# A minibinder on the loops of RimI

The binder covered a surface made mostly of loops, flanked by short stretches of helix and strand, on the ribosomal protein S18 acetylase RimI from Actinomycetes. All structures and effects on binding described here were computed, and none was measured at the bench.

Target sequence: MTIRPRTPADVPALAAILARDHEATGYPYVLPDDPAAWIATPSDLVAFVAADAADEAYDGRPSGHVSVGAAATTDHGAGTVLQDAWSTAHGRPVEDCAVVGRLFVAADRQRRGLGERLLDTAVGWMRDRDLAPCLDVLPIGPAASVVSWYEARGWVVAGEASPVWRRPGWPPLLALVLEAE

Starting binder, 74 residues: MSDEELFDLLFKDFKNQVIRNSGYPDLNNKENVIELGFSALESFKRRYAKKGVSPERVTKVFLKVLKKYLKEKF

Structure prediction before any mutation:
Amino acid sequence: MTIRPRTPADVPALAAILARDHEATGYPYVLPDDPAAWIATPSDLVAFVAADAADEAYDGRPSGHVSVGAAATTDHGAGTVLQDAWSTAHGRPVEDCAVVGRLFVAADRQRRGLGERLLDTAVGWMRDRDLAPCLDVLPIGPAASVVSWYEARGWVVAGEASPVWRRPGWPPLLALVLEAE
Amino acid sequence: MSDEELFDLLFKDFKNQVIRNSGYPDLNNKENVIELGFSALESFKRRYAKKGVSPERVTKVFLKVLKKYLKEKF
């Protein structure tokens, strides 16, 4: 199993994973009309995939993904609220913060530590560039326990946002940070 | 930066916002797209102020962007 930068050739397989697994995983909350475009958002700084040349069922195709985006351009329908929470919690300008996103693993490859390895790779990439690690979570449905998963790995809740698309009864979108070390 | 350059940048940025939010609101609904646009505008004002572009100018040009986006989609 290798974690490496994403290439354009990886995107169709990753989109197929999202479409195949969506009902079982609930991720993303609503499957985008064009999952490939959603995965390959042009504004991302970098993205990584997990791939295993020895995994015959995947034929060397990726089974996991993570992206890193700029915090200064991440609003998720919440105006500047996420940016302010991240910047305040880190004590850094928002331009020095970066956001983990689109972290997912194929359902049949989960519980093998791939998610944590992908997250660690994204965080390592950010720290090498003196970028403060951020993320956001909507803890709804199957994702209700995802915050605890991040907290077990040193992340802390830094704030809450109410995006324009938030529906009645939904929990807030949570801003999380990983402190320096 | 000319208004034409600003328009092109804001149009690209707004299209990226639509893509990034496509998993939540129904963006085939015109009112939802308008609401997303006004939310994104707050972030755009801050971002472009750091490039020396006034919030008033960002707003003026972005409203043209939003109008064009809505006309093309709906």

The binder presented two helices and their connecting loop. Helix 1 lay near the target's Val30, Thr41, Thr73 and Trp165, while helix 2 followed the target's Thr73 to Asp84 stretch and reached its Val164 and Glu95. Each round made a pair of edits to the running best binder, so neither edit could be judged alone.

## The two helices and their connecting loop

Round 1 examined D26P with S43N, and the predicted result was a gain in binding over the starting design. On helix 2, the binder's Asn43 kept the serine's hydrogen bond to target Gln83 and traded contact with target Asp75 for a bond to the backbone of Ala72. In the binder's loop, Pro26 only grazed target Arg167, but neighbouring Pro25 gained contact with target Trp170, perhaps because the loop had stiffened. Both edits were carried forward.

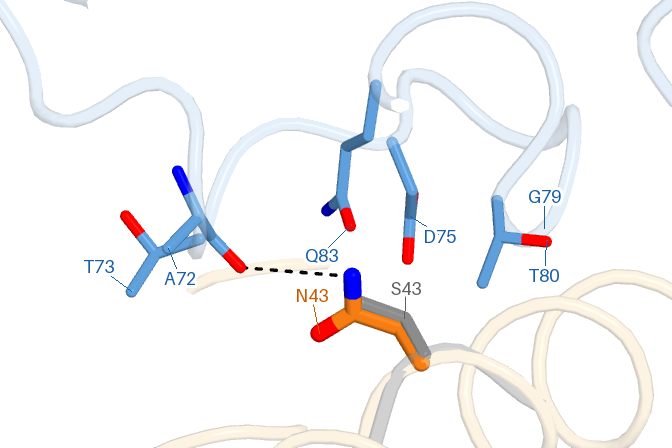
S43N near target Ala72, Asp75 and Gln83, with the old side chain gray, the new one orange and target residues blue. Each close-up shows one of several predicted models, with close polar atoms joined by dashes; the text follows the consensus of the predictions, so the two can differ.

Carrying I19E and E35D in round 2, the binder was predicted to attach far less firmly. Its Ile19 on helix 1 had rested against target Ala37, whereas glutamate found no steady partner. The binder's Asp35 on helix 2 still met target Val164, so a charge replacing a hydrophobic contact at 19 seemed the likelier cost.

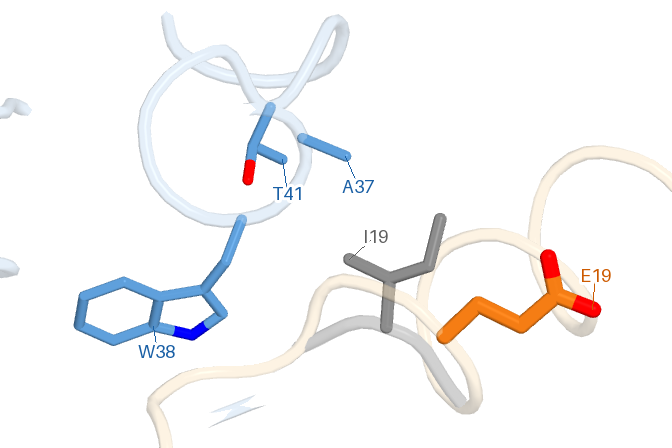
I19E beside target Ala37, Trp38 and Thr41.

Round 3 considered G23F with S39N, and modelled affinity fell sharply. The binder's Gly23 on helix 1 had formed backbone hydrogen bonds with target Tyr29 and Val30. Phenylalanine lost these, although it touched target Pro28, Val30, Pro32 and Trp38. On helix 2, the binder's Ser39 had bonded to the backbone of target Gly77, Ala78 and Gly79, and asparagine lost Gly77. Both sites probably needed small residues to approach the target's backbone.

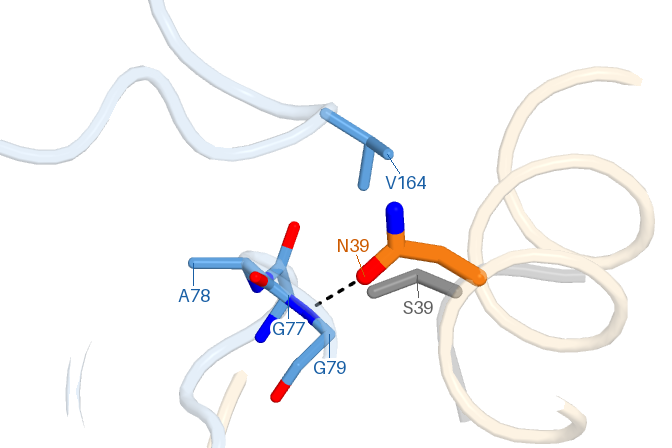
S39N beside target Gly77, Ala78, Gly79 and Val164.

Round 4 evaluated N21T with Y24Q, which was predicted to bind about as strongly as the running best. On helix 1, the binder's Thr21 gave up the asparagine's contact with target His76 and its hydrogen bond to Trp165. The binder's Gln24 stayed against target Trp165 but lost the tyrosine's contact with Leu138. The contacts did not explain why these losses cost so little, and the edits were not kept.

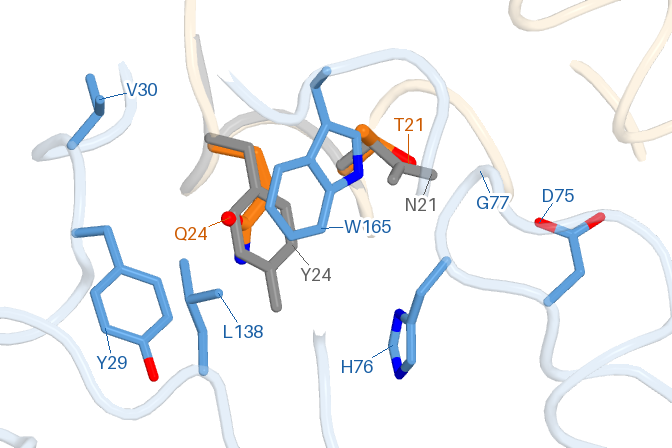
N21T and Y24Q near target His76, Leu138 and Trp165.

## Around binder position 20 and the facing target loops

The R20T and A40H variant of round 5 was expected to lose much of its affinity. On helix 1, the binder's Arg20 had lain against target Thr41 and bonded to the backbone of Thr73, though close to the like charge of target Arg102. Threonine, apparently too short, kept only the main-chain bond to target Trp38. On helix 2, the binder's His40 bonded to target Asp75, which alanine had merely brushed, but nearby binder contacts were lost.

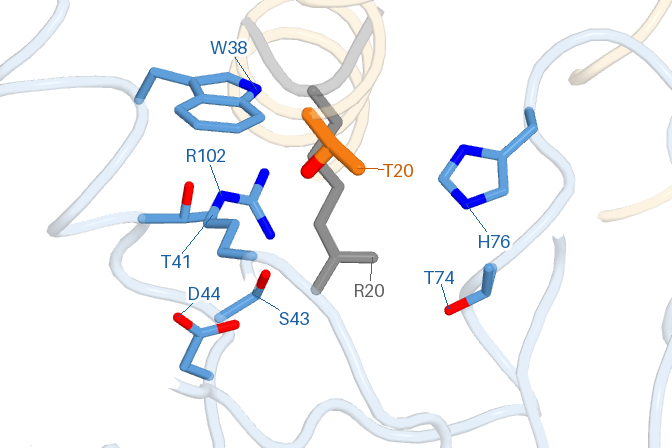
R20T among target Trp38, Thr41 and Arg102.

For R20Q with R46K in round 6, the computed result was a loss of binding relative to the running best. The binder's Gln20 kept the bond to target Thr73 and added one to target Ser43, but left Trp38 and Thr41. On helix 2, the binder's Lys46 preserved the salt bridge to target Asp84 without arginine's hydrogen bond and packing at Thr80. Arginine's broad guanidinium group seemed better able to serve both partners.

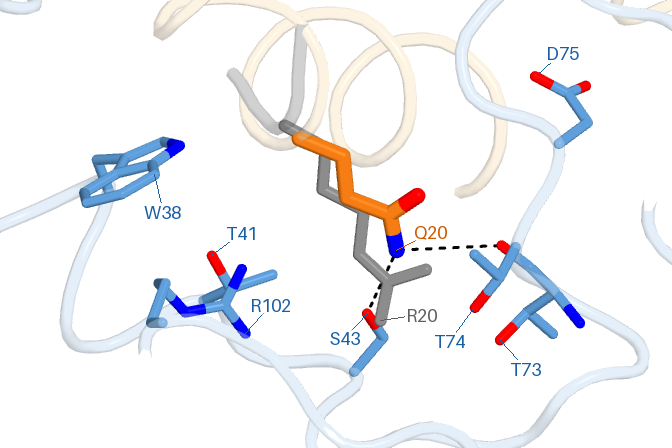
R20Q near target Thr41, Ser43 and Thr73.

With S22K and N43K in round 7, the binder was expected to attach much less firmly. The complex could not be modelled reliably, so the new contacts were unknown. The binder's Ser22 on helix 1 had sat just within reach of target Val30, Pro32 and Trp38, and its Asn43 had bonded to target Ala72 and Gln83. A long, charged lysine may have fitted poorly at either site.

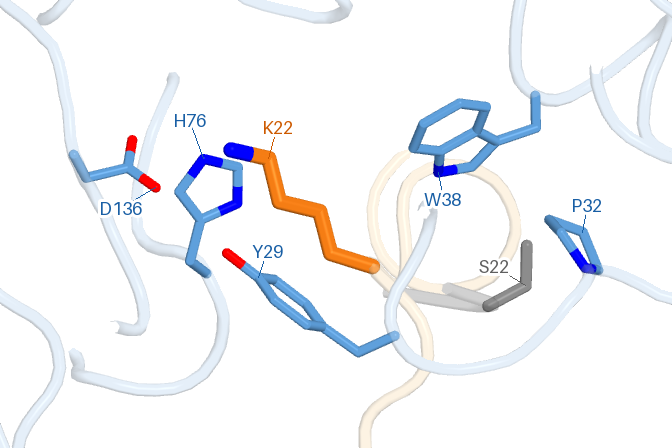
S22K, laid onto the earlier design's pose, near target Tyr29, Pro32 and Trp38.

Round 8 considered R20F with K50Y, and predicted affinity was lowered. The binder's Phe20 lay against target Thr74, His76 and Arg102 but could not donate the hydrogen bond to Thr73. On helix 2, the binder's Tyr50 scarcely reached target Glu95, with which lysine had formed a salt bridge. The aromatic contacts apparently did not repay the lost polar ones.

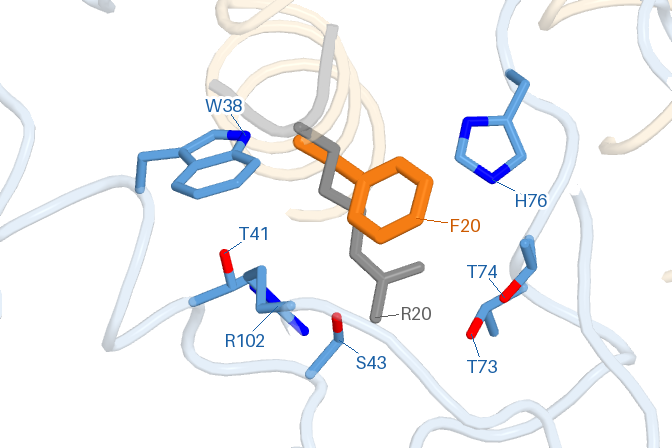
R20F among target Thr73, Thr74, His76 and Arg102.

## Charged and hydrophobic sites along both helices

Round 9 evaluated R46S with R47K, and modelled binding was far weaker than for the running best. No trustworthy placement of the binder emerged. Serine at binder position 46 lacked the length and charge that had engaged target Thr80 and Asp84, a plausible cause. The effect of replacing the binder's Arg47, which had leaned on target Thr73, remained unclear.

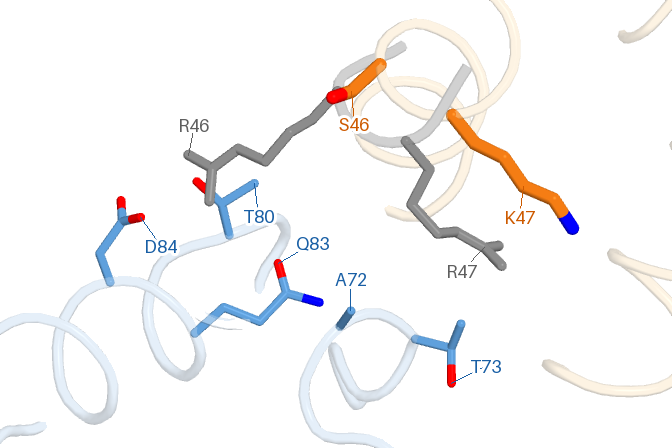
R46S and R47K near target Thr73, Thr80 and Asp84.

In round 10, the I19W and A40Y variant was predicted to lose affinity heavily, and its position on the target was uncertain. The binder's Ile19 had touched target Ala37, and its Ala40 had sat at the edge of target Asp75. Large rings in these places may have crowded the interface, though no dependable contacts were available to confirm it.

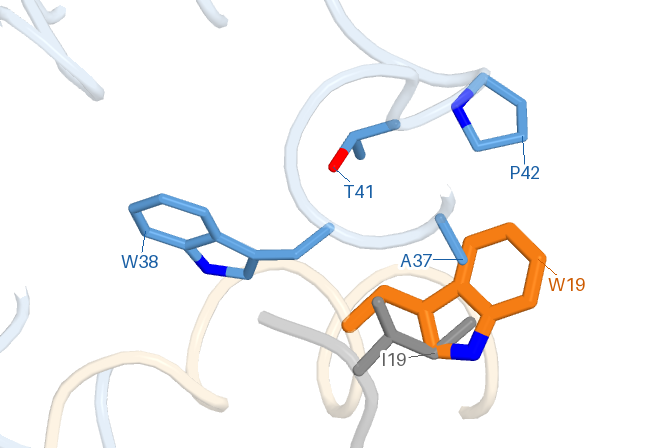
I19W near target Ala37, Trp38, Thr41 and Pro42.

Round 11 examined Q17R with L36W, and the prediction was a loss of binding. On helix 1, the binder's Arg17 kept glutamine's bond to the backbone of target Thr73 and added a salt bridge to Asp75. On helix 2, its Trp36 spread beyond leucine's contact with target Val164 to His76, Gly77 and Trp165. However, binder residues 20, 21 and 43 lost their hydrogen bonds to target Thr73, Trp165 and Ala72, respectively, suggesting that the added bulk displaced existing interactions.

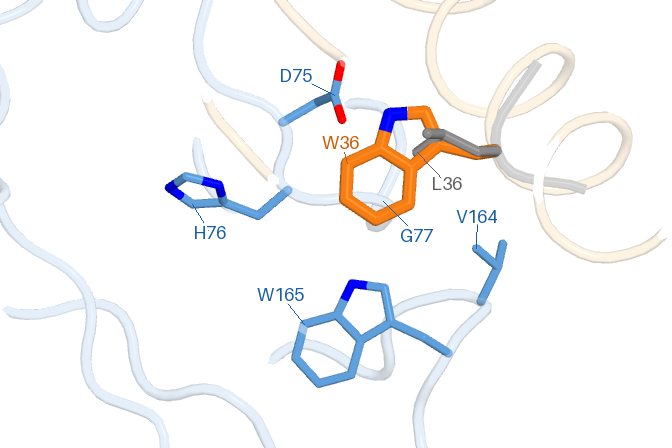
L36W against target His76, Gly77, Val164 and Trp165.

Carrying R20K and E35K in round 12, the binder was predicted to attach more firmly. Its Lys20 retained the contact with target Thr41 and the bond to the backbone of Thr73, and no longer sat close to target Arg102. Relief of that repulsion may have helped, although the earlier variants at 20 had also removed it without a net gain. The binder's Lys35 met target Val164 as glutamate had, leaving the role of the charge reversal unexplained. Both edits were carried forward.

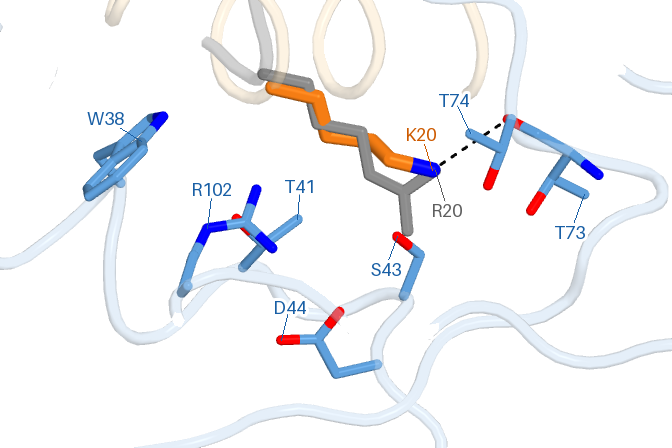
R20K near target Thr41, Thr73 and Arg102.

## The target's Asp84 helix and the surface facing helix 1

Round 13 considered E42M with R46Q, and computed affinity dropped steeply. On helix 2, the binder's Met42 settled against target Gly79, which glutamate had only skimmed. Its Gln46 still touched target Thr80 but lost both the hydrogen bond there and the salt bridge to Asp84. As with serine, removing the positive charge at 46 accompanied a large setback.

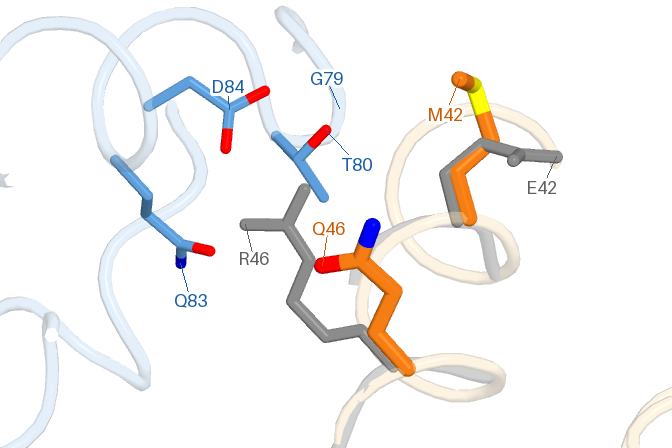
E42M and R46Q near target Gly79, Thr80 and Asp84.

Round 14 evaluated K20Y with S22P, and the binder was predicted to bind much more weakly. Its Tyr20 abandoned target Thr41 and Thr73 for Ala37, while its Pro22 pressed against target Trp38. The binder's Gly23 lost its backbone bonds to target Tyr29 and Val30, and its Gln17 lost the bond to target Thr73. Proline, which has no backbone amide hydrogen, may have distorted this end of helix 1.

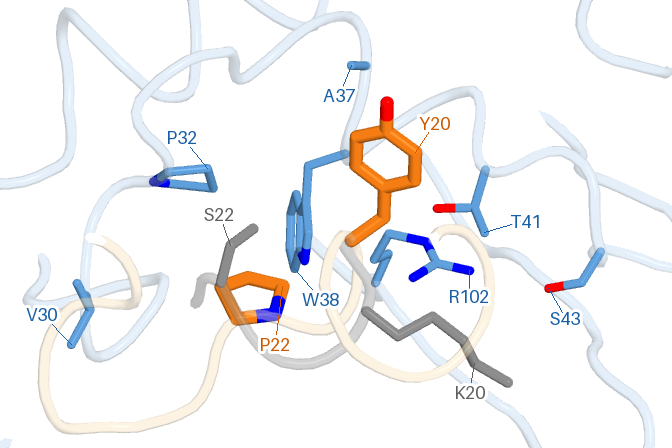
K20Y and S22P near target Val30, Ala37, Trp38 and Thr41.

The N16D and P25V variant of round 15 was expected to gain affinity. On helix 1, the binder's Asn16 had hardly reached target Pro42, whereas aspartate bonded to both the backbone and side chain of target Ser43, which suited a carboxylate acceptor. The binder's Lys20 also gained bonds to target Ser43 and Thr73, and its Ile19 met target Thr41. In the binder's loop, Val25 kept proline's contact with target Trp165 but lost Tyr29 and Trp170, so the new polar network seemed the likelier benefit. Both edits were carried forward.

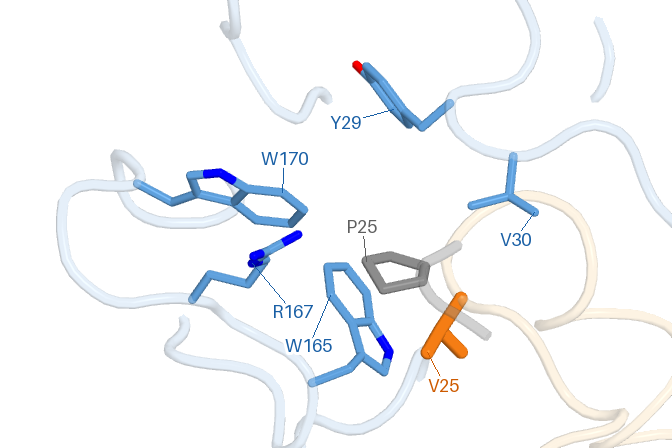
P25V near target Tyr29, Trp165 and Trp170.

For L36F with R46K in round 16, the modelled result was weaker binding than the running best. The binder's Phe36 lay against target Gly77, which leucine had only brushed. Its Lys46 kept the salt bridge to target Asp84 and the contact with Thr80, but again lacked the hydrogen bond to Thr80. The binder's Lys20 also lost its bond to target Ser43. Either edit could have been responsible.

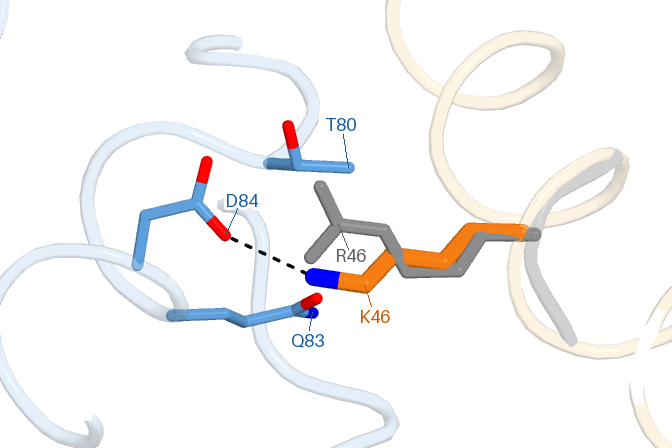
R46K beside target Thr80, Gln83 and Asp84.

## The interface as a whole

The best design overall came from round 15 and carried N16D, R20K, P25V, D26P, E35K and S43N. It was predicted to bind far better than the start, with a confidently modelled interface.

Final binder: MSDEELFDLLFKDFKDQVIKNSGYVPLNNKENVIKLGFSALENFKRRYAKKGVSPERVTKVFLKVLKKYLKEKF

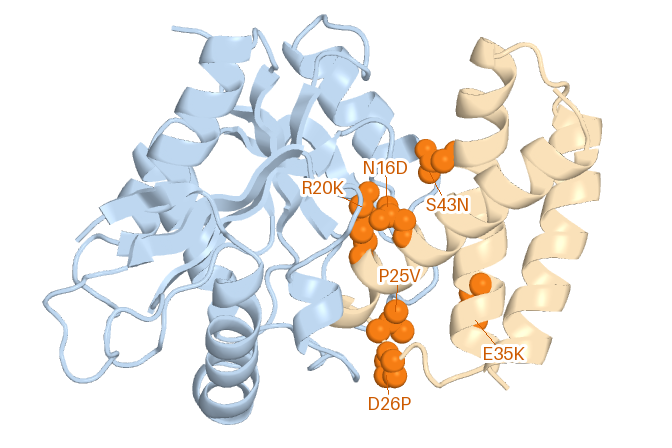
The final complex, with the target pale blue, the binder pale orange and side chains that differ from the start as orange spheres.

On binder helix 1, the predictions favored an acceptor such as Asp16 for target Ser43, a moderately sized hydrophobic residue at 19, and Lys20 reaching target Thr41, Ser43 and Thr73. Gly23 allowed backbone pairing with target Tyr29 and Val30. Binder positions 21 and 24, near target Trp165, appeared more tolerant.

On binder helix 2, they favored a small Ser39 for the target's Gly77 to Gly79 backbone, Asn43 for target Gln83, Arg46 for target Thr80 and Asp84, and Lys50 for target Glu95.

With the caution that every edit had a partner, the predictions argued against aromatic rings at binder positions 19, 20, 23, 36, 40 and 50, glutamate at 19, lysine or proline at 22, and removal of the positive charge at 46. Added bulk generally did not compensate for disturbing hydrogen bonds to the target's loops.